Engineer: What is the target?

Analyst: A DUF3568 family protein from Phycisphaera mikurensis, possibly just one domain of it. The site lies mostly on beta strands, with some adjoining loop residues, and mixes aromatic and other nonpolar side chains with charged ones.

Engineer: Here is the target sequence: MFAPLWAWCLLASLAAIGGCQTRQPGVKSAFGSQYAIVASTVADTTEAAAAVLEEMGLEEVTATATDVDGEITGFTRERTRVEVYAAQEDPTRTEVSVMVGAMGEAAVGTEIIARIREKLGR

The starting binder is a 118-residue nanobody: EVQLQESGGGLVQAGGSLRLSCAASGSDYRFFIMGWYRQAPGKQREVVAVITRFGSPNYVDSVKGRFTISRDNAKNTVYLQMNSLKPEDTAVYYCNVPRTLPGGEQEWGKGTLVTVSS

Co-folded model of the target and the binder:
């Protein structure tokens, strides 16, 4: 519910606190979004994200990618918009970010990222 | 390094309007979230509004219905339309782009001063 100073390990901006983040950070949250680093290219991450949204039953799933970023959107059957963004960190790693609805549904966003990582084998 | 340049501040009477702009340059990195923050004298910097690359905004309650955030992805620019301004909105306004990965926290720019007189 809160981000007190002692809870730094739970926030995405805590990269400097080694005890909560390794060189392979887990799922984190910022401003209603969830995000993680995956050891994959933008293209593979974008394809995996689109597949995950389709497997979860989202409608109107669309995905586009360039060499450096990918954009994936879809809607739940309740018409909640899901936004996924893949941004290249380097040629072998991508930051994937998810926002579910305007207020951010953290449990759903975290599950989407987890499924993306499973699909990529990471 | 990303360079942030805020503009559009000034002195305005209560009830007035201002439009802030902030361009991010110096990198080809593409940001999922861009945001506006403000810092009043003697207070900590606080978030005002954020917007995703897809255009989905979120606002602090005190500005809902009065402020509108928007962005232009092609220009890496975020805007804040501020209507129905109140003296309590007086602050230095900053834009920022959250980054959470190795390569660092983005440094704050100089900001743009907004002064709302009664």
């Amino acid at each position: 519910m809160f981000a007190p100073l002692w809870a730094w390990c739970l926030l995405a901006s805590l990269a400097a606190i080694g005890g909560c983040q390794t060189r392979q950070p887990g799922v984190k949250s910022a401003f209603g979004s969830q995000y993680a680093i995956v050891a994959s290219t933008v293209a593979d991450t974008t394809e995996a994200a689109a597949a995950v949204l389709e497997e979860m039953g989202l409608e109107e799933v669309t995905a586009t990618a360039t060499d450096v970023d990918g954009e994936i959107t879809g809607f739940t059957r309740e018409r909640t918009r899901v936004e996924v963004y893949a941004a290249q960190e380097d040629p072998t790693r991508t930051e994937v970010s998810v926002m579910v609805g305007a207020m951010g549904e953290a449990a759903v966003g975290t599950e989407i990222i987890a499924r993306i990582r499973e699909k990529l084998g990471r | 390094e990303v360079q942030l340049q805020e503009s559009g501040g000034g002195l305005v009477q209560a009830g007035g309007s201002l439009r802030l702009s902030c361009a991010a340059s110096g990198s080809d990195y593409r940001f999922f979230i861009m945001g506006w923050y403000r810092q009043a004298p003697g207070k900590q910097r606080e978030v005002v509004a954020v917007i995703t690359r897809f255009g989905s905004p979120n606002y602090v309650d005190s500005v809902k219905g009065r402020f509108t955030i928007s962005r232009d992805n092609a220009k890496n620019t975020v805007y804040l339309q501020m209507n129905s301004l109140k003296p309590e909105d007086t602050a230095v306004y900053y834009c920022n782009v959250p980054r959470t990965l190795p390569g660092g926290e983005q440094e704050w720019g100089k900001g743009t001063l907004v002064t709302v007189s009664s």

Analyst: Numbering runs sequentially along each chain, with no antibody scheme. Every structure and outcome here is a computed prediction, not a laboratory measurement.

Engineer: The first swap is T52Y. In the binder's CDR2, T52 hydrogen-bonds to target E83 and rests against target M99. I can only afford mutants predicted to bind better. Does this qualify?

Analyst: It doesn't; predicted binding falls sharply, and no reliable pose emerges. Tyrosine is probably too bulky for the space threonine fills. The starting sequence remains the working design.

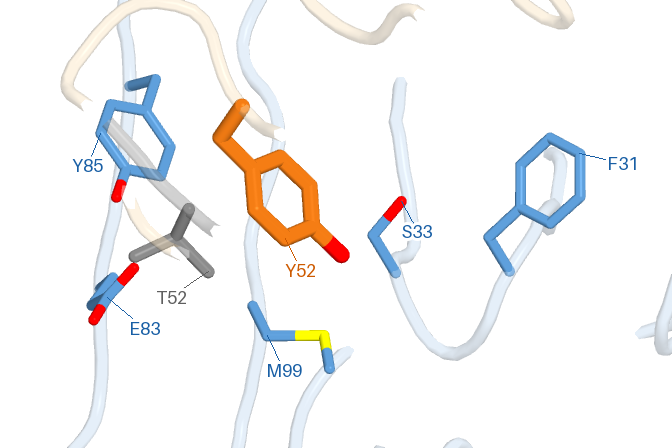
T52Y near target F31, E83 and M99, with the old side chain gray, the new one orange and target residues blue. Here and below, any dashes link polar atoms that lie close in one sampled model; the discussion ignores those that don't recur across predictions.

Engineer: In CDR3, T100 touches target Y35 and hydrogen-bonds to E95. Would T100F improve on the working design?

Analyst: Yes, it is a predicted improvement and becomes the working design. Phenylalanine lies against target K28, Y35, I37 and E95, with a backbone hydrogen bond to E95, and binder P98 now meets target A30. Covering more nonpolar surface likely helps.

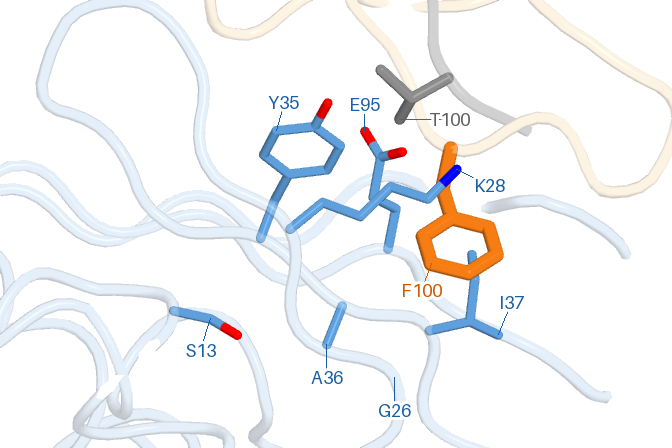
T100F beside target K28, Y35, I37 and E95.

Engineer: R30 in CDR1 contacts target V68 and Y85 and forms a salt bridge with D69, while N58 in CDR2 hydrogen-bonds to the target's A102 backbone. Would I regret ordering R30V with N58H?

Analyst: Probably; modelled binding gets much worse. Histidine keeps the A102 bond, but valine reaches only Y85. The lost salt bridge is the likelier cause, though neither swap is isolated.

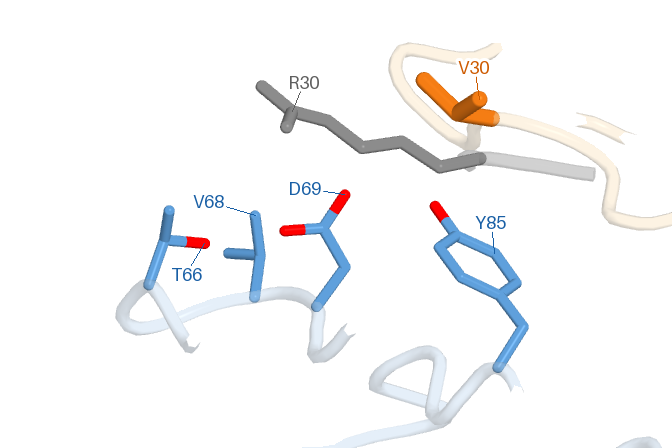
R30V with target V68, D69 and Y85.

Engineer: F32 in CDR1 sits against target S33, E83, Y85, S97, V98 and M99, and S56 in CDR2 hydrogen-bonds to E83. If I introduce F32L and S56T, does predicted binding go down?

Analyst: Yes, steeply, and the pose becomes uncertain. Leucine may not fill the space of a flat ring, but threonine's extra methyl could also interfere.

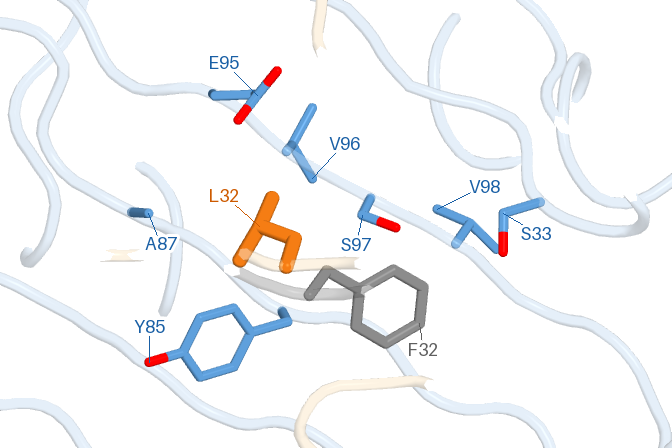
F32L among target S33, Y85, S97 and V98.

Engineer: I33 in CDR1 only grazes target F31, S33 and M99, while F100 covers target K28, Y35, I37 and E95. Is predicted binding lower or higher after I33H with F100W?

Analyst: Lower. Histidine meets target F31 and hydrogen-bonds to S33, and tryptophan extends to G26. However, binder Y29 loses its bond to target E95, and binder R53 its salt bridge to target D69. The new side chains may nudge their neighbours out of place.

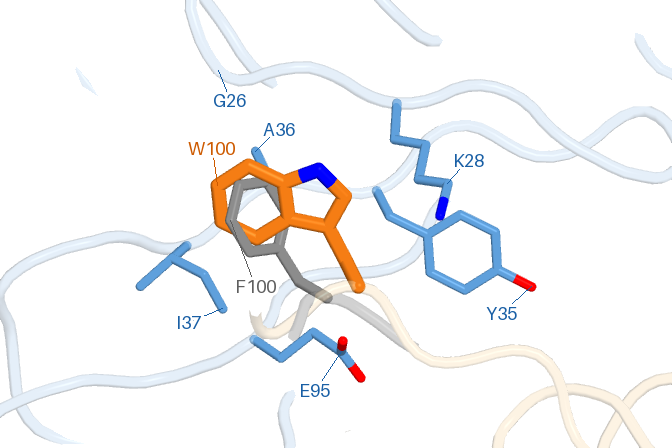
F100W beside target G26, K28, Y35 and I37.

Engineer: In CDR2, V50 touches target F31, and F54 lies over target E71, T73, E83 and V84. How does V50L with F54N fare against the working design?

Analyst: Far worse in the prediction. Both new side chains make only faint contact, and binder R53 loses its salt bridge to target E71. Either swap could be unsettling the loop.

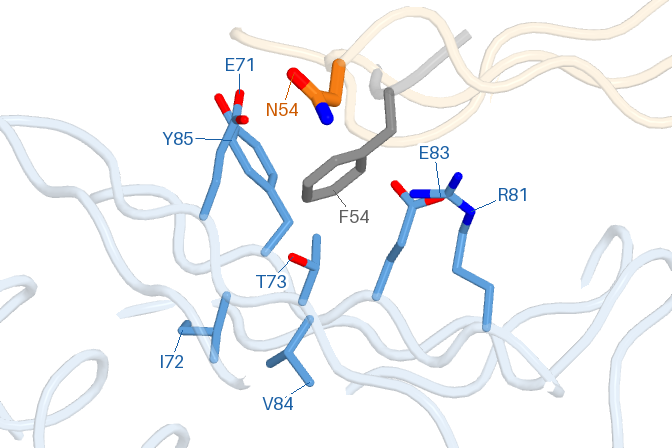
F54N near target E71, T73, E83 and V84.

Engineer: Y29 in CDR1 touches target A87 and E89 and hydrogen-bonds to E95. Does Y29N, paired with T52Y at the contact with target E83 and M99, earn a place in my budget?

Analyst: It doesn't; predicted binding drops heavily, with no dependable pose. T52Y does that alone, so we learn little about asparagine.

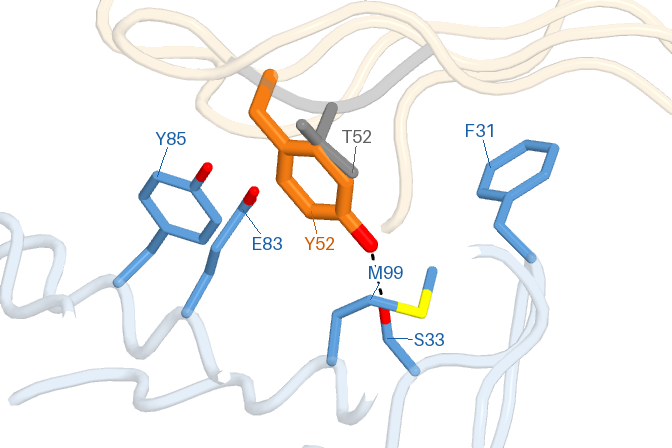
T52Y with target S33, E83, Y85 and M99.

Engineer: Y29F removes the hydroxyl from the ring beside target E95, and F32Y adds one to the ring against target Y85, S97 and M99. Would that mutant be an upgrade?

Analyst: No, it is a large predicted setback, and the binder has no clear placement. Burying an unpaired hydroxyl at 32 could be costly, although the swaps can't be separated here.

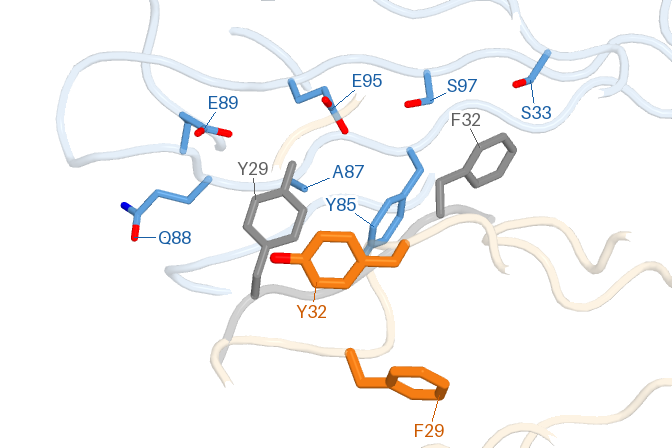
F32Y and Y29F laid onto the earlier design's pose, with target Y85, E89, E95 and S97.

Engineer: R53 in CDR2 forms salt bridges with target D69 and E71, and both touches and hydrogen-bonds to Y85. R99 in CDR3 pairs with target E89. Is R53W with R99N an order I'd regret?

Analyst: Probably; computed binding gets worse. Tryptophan touches target E71 and Y85 and hydrogen-bonds to E71, while asparagine meets Y35. Removing two positive charges facing acidic residues plausibly costs more than those contacts return.

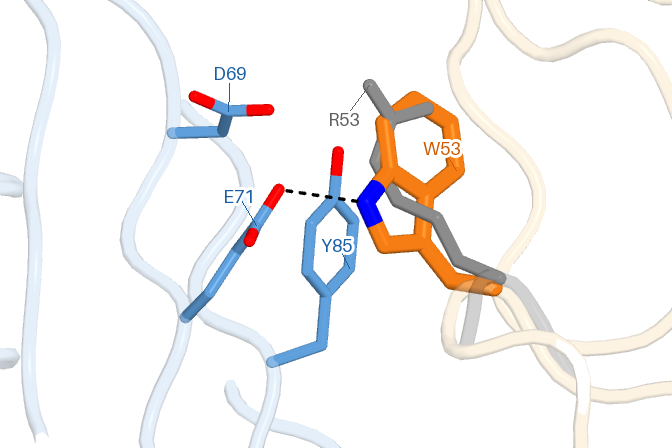
R53W with target D69, E71 and Y85.

Engineer: The binder's own F31, in CDR1, just brushes target Y85. Does F31R bring predicted binding down?

Analyst: Yes, a long way, leaving no trustworthy pose. So faint a contact doesn't explain that. The ring may support the shape of the binder's loop.

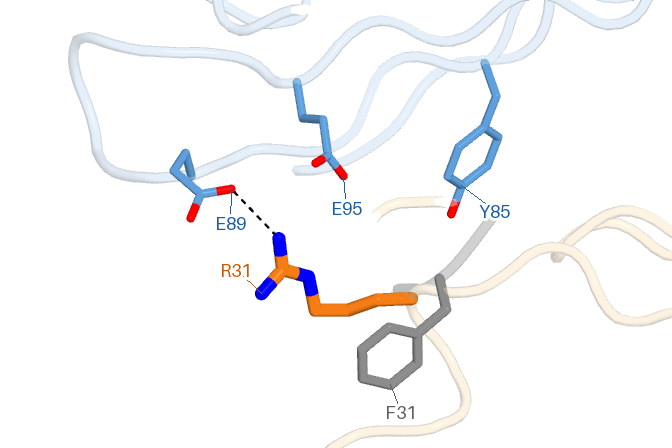
Binder swap F31R near target Y85, E89 and E95.

Engineer: Take F32I alone, replacing the ring that spans target S33, Y85, S97 and M99. Is modelled binding lower or higher?

Analyst: Much lower, and the pose is unresolved. Isoleucine is nonpolar too, so this spot seems to need phenylalanine's flat shape. That also fits the mutants carrying leucine and tyrosine there.

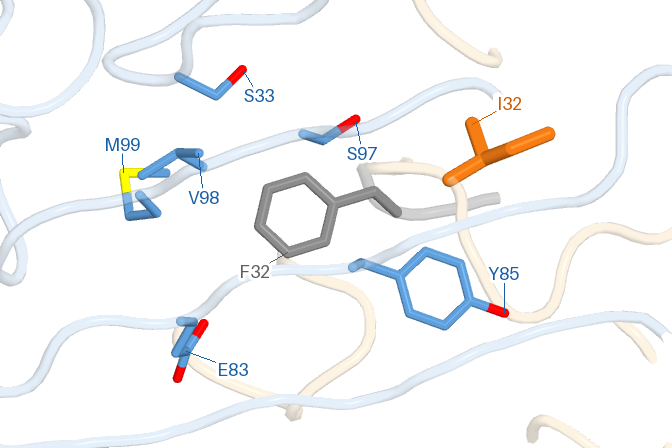
F32I laid onto the earlier design's pose, among target S33, Y85, S97 and M99.

Engineer: Y29 lies by target A87, E89 and E95, and F100 by K28, Y35, I37 and E95. How does Y29I with F100W compare?

Analyst: It is predicted to fare far worse, with no convincing pose. Both mutants containing W100 lose ground, which suggests excess bulk, but each carries another swap.

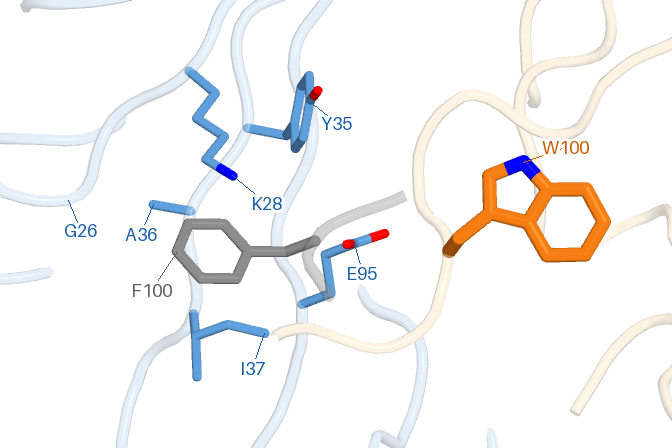
F100W laid onto the earlier design's pose, with target K28, Y35, I37 and E95.

Engineer: R53I replaces the arginine that engages target D69, E71 and Y85. Does it make my shortlist of better binders?

Analyst: It doesn't; predicted binding goes down. Isoleucine keeps only the packing against Y85, and binder R30 loses its packing on target V68, D69 and Y85. Arginine's reach and polar tip seem to suit this acidic patch.

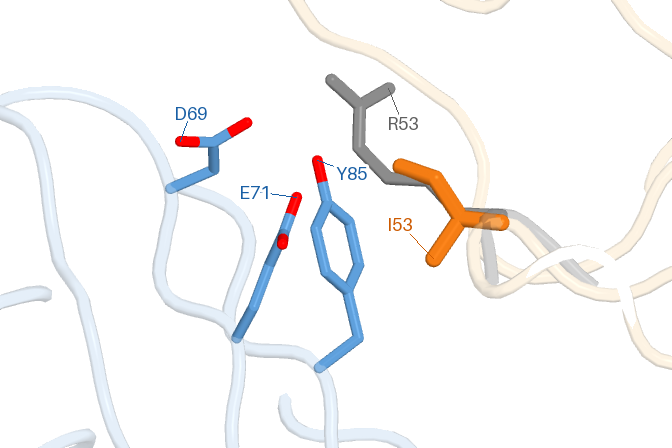
R53I beside target D69, E71 and Y85.

Engineer: S56 bonds to target E83, and R99 pairs with target E89. Would switching to S56T with R99E move us forward?

Analyst: No, the prediction shows a major setback and no settled pose. Glutamate facing E89 should be repelled, but S56T appears in another mutant that fares as badly, so either could be responsible.

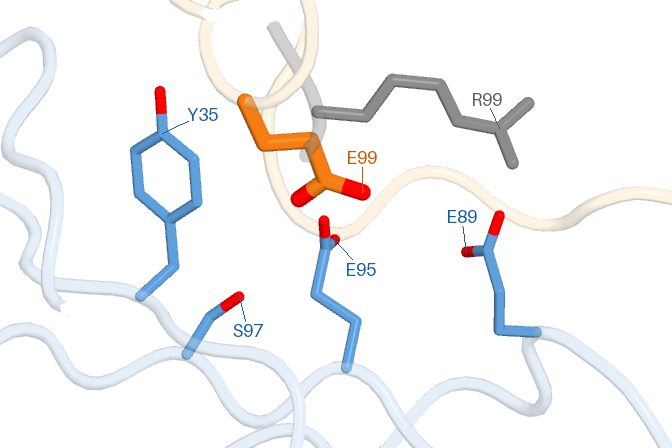
R99E laid onto the earlier design's pose, near target Y35, E89 and E95.

Engineer: What about Y29K alone, replacing the tyrosine that touches target A87 and E89 and bonds to E95? Would I regret that one?

Analyst: Not really; predicted binding is about unchanged, so the working design keeps Y29. Lysine only skims E89, and binder F100 loses its backbone bond to target E95. A positive charge near these glutamates may compensate. Tyrosine's contacts appear dispensable, which points toward the partner swaps in earlier Y29 pairs without clearing the other replacements.

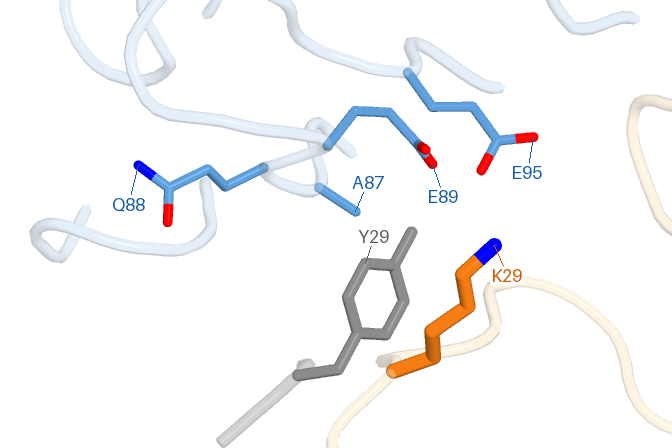
Y29K with target A87, E89 and E95.

Engineer: Y29Q changes that same contact with target A87, E89 and E95, and T52V replaces the threonine on target E83 and M99. Together, do they reduce predicted binding?

Analyst: Yes, it drops. Glutamine finds no stable partner, and valine keeps M99 but cannot hydrogen-bond to E83. Binder R30 and R53 also lose their salt bridges. New contacts with target K28, F31 and A102 apparently don't make up for these losses.

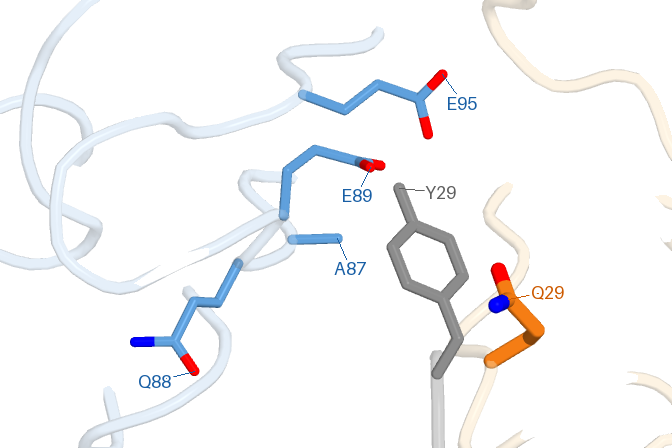
Y29Q near target A87, E89 and E95.

Engineer: S56 hydrogen-bonds to target E83, and L101 in CDR3 has only a glancing contact with target K28. Is predicted binding lower or higher after S56P with L101Y?

Analyst: Higher, and both swaps join the working design. Neither new side chain makes much contact, and binder R53 loses its salt bridges, so those are not indispensable. Binder N58, N96 and G104 gain contacts with target A102, F31 and K28 respectively, but the previous mutant has those too. Contacts therefore don't explain the gain; proline may stiffen CDR2 in a useful shape.

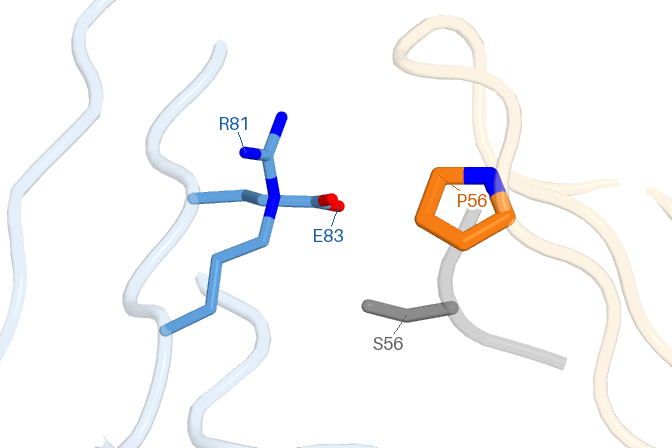
S56P beside target R81 and E83.

Engineer: F54 now covers target E71, T73, E83, V84 and Y85. F100 covers target G26, K28, Y35, A36, I37 and E95. How does F54S with F100S fare?

Analyst: Better in the prediction, so both are carried forward. S54 hydrogen-bonds to target R81 and E83 through side chain and backbone, and binder G55 adds a backbone bond to E83. S100 still touches target Y35 and I37 and bonds to E95 through both backbone and side chain. Small polar residues may let the loops settle closer, though the credit can't be divided. F100's earlier gain over threonine evidently doesn't make a ring essential.

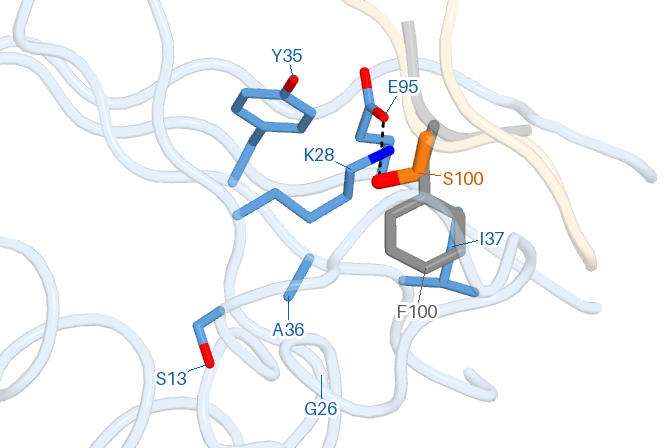
F100S with target K28, Y35, I37 and E95.

Engineer: Which design is best overall?

Analyst: That one, which differs from the start by F54S, S56P, T100S and L101Y. It is predicted to bind far better than the starting nanobody, with a confidently modelled interface.

Its sequence is: EVQLQESGGGLVQAGGSLRLSCAASGSDYRFFIMGWYRQAPGKQREVVAVITRSGPPNYVDSVKGRFTISRDNAKNTVYLQMNSLKPEDTAVYYCNVPRSYPGGEQEWGKGTLVTVSS

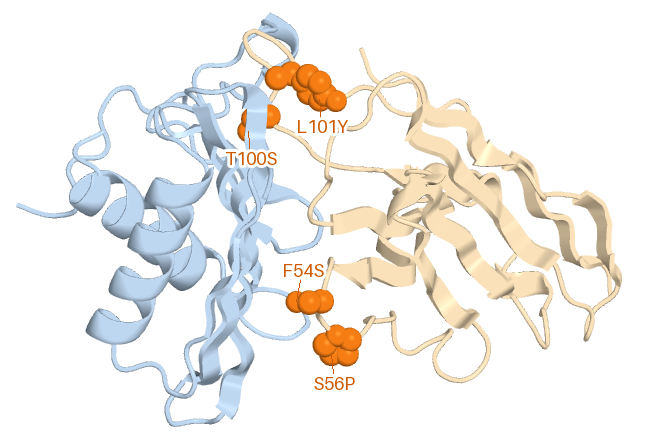
The whole final complex, with the target pale blue, the binder pale orange and side chains that differ from the start as orange spheres.

Engineer: So what does this target want from a binder?

Analyst: The predictions favor phenylalanine at binder position 32, against target Y85, S97 and M99, and keeping the binder's F31 despite its minimal contact. Target F31 is surrounded by binder I33, Y37, V47, V50, N96 and P98. Around target E83, they favor a compact hydrogen-bonding set of T52, S54 and G55, with P56 alongside. Position 100 does well with serine bonding to target E95, in combination with S54 and Y101, or with phenylalanine covering target Y35 and I37.

They also favor arginines at 30, 53 and 99, facing target D69, Y85 and E89 respectively, though only 53 is changed in isolation. Position 29 accepts tyrosine or lysine. Avoid tyrosine at 52, arginine at 31 and isoleucine at 32 or 53. Other replacements at 32, threonine at 56, glutamate at 99 and tryptophan at 100 look risky, but that evidence comes only from paired swaps.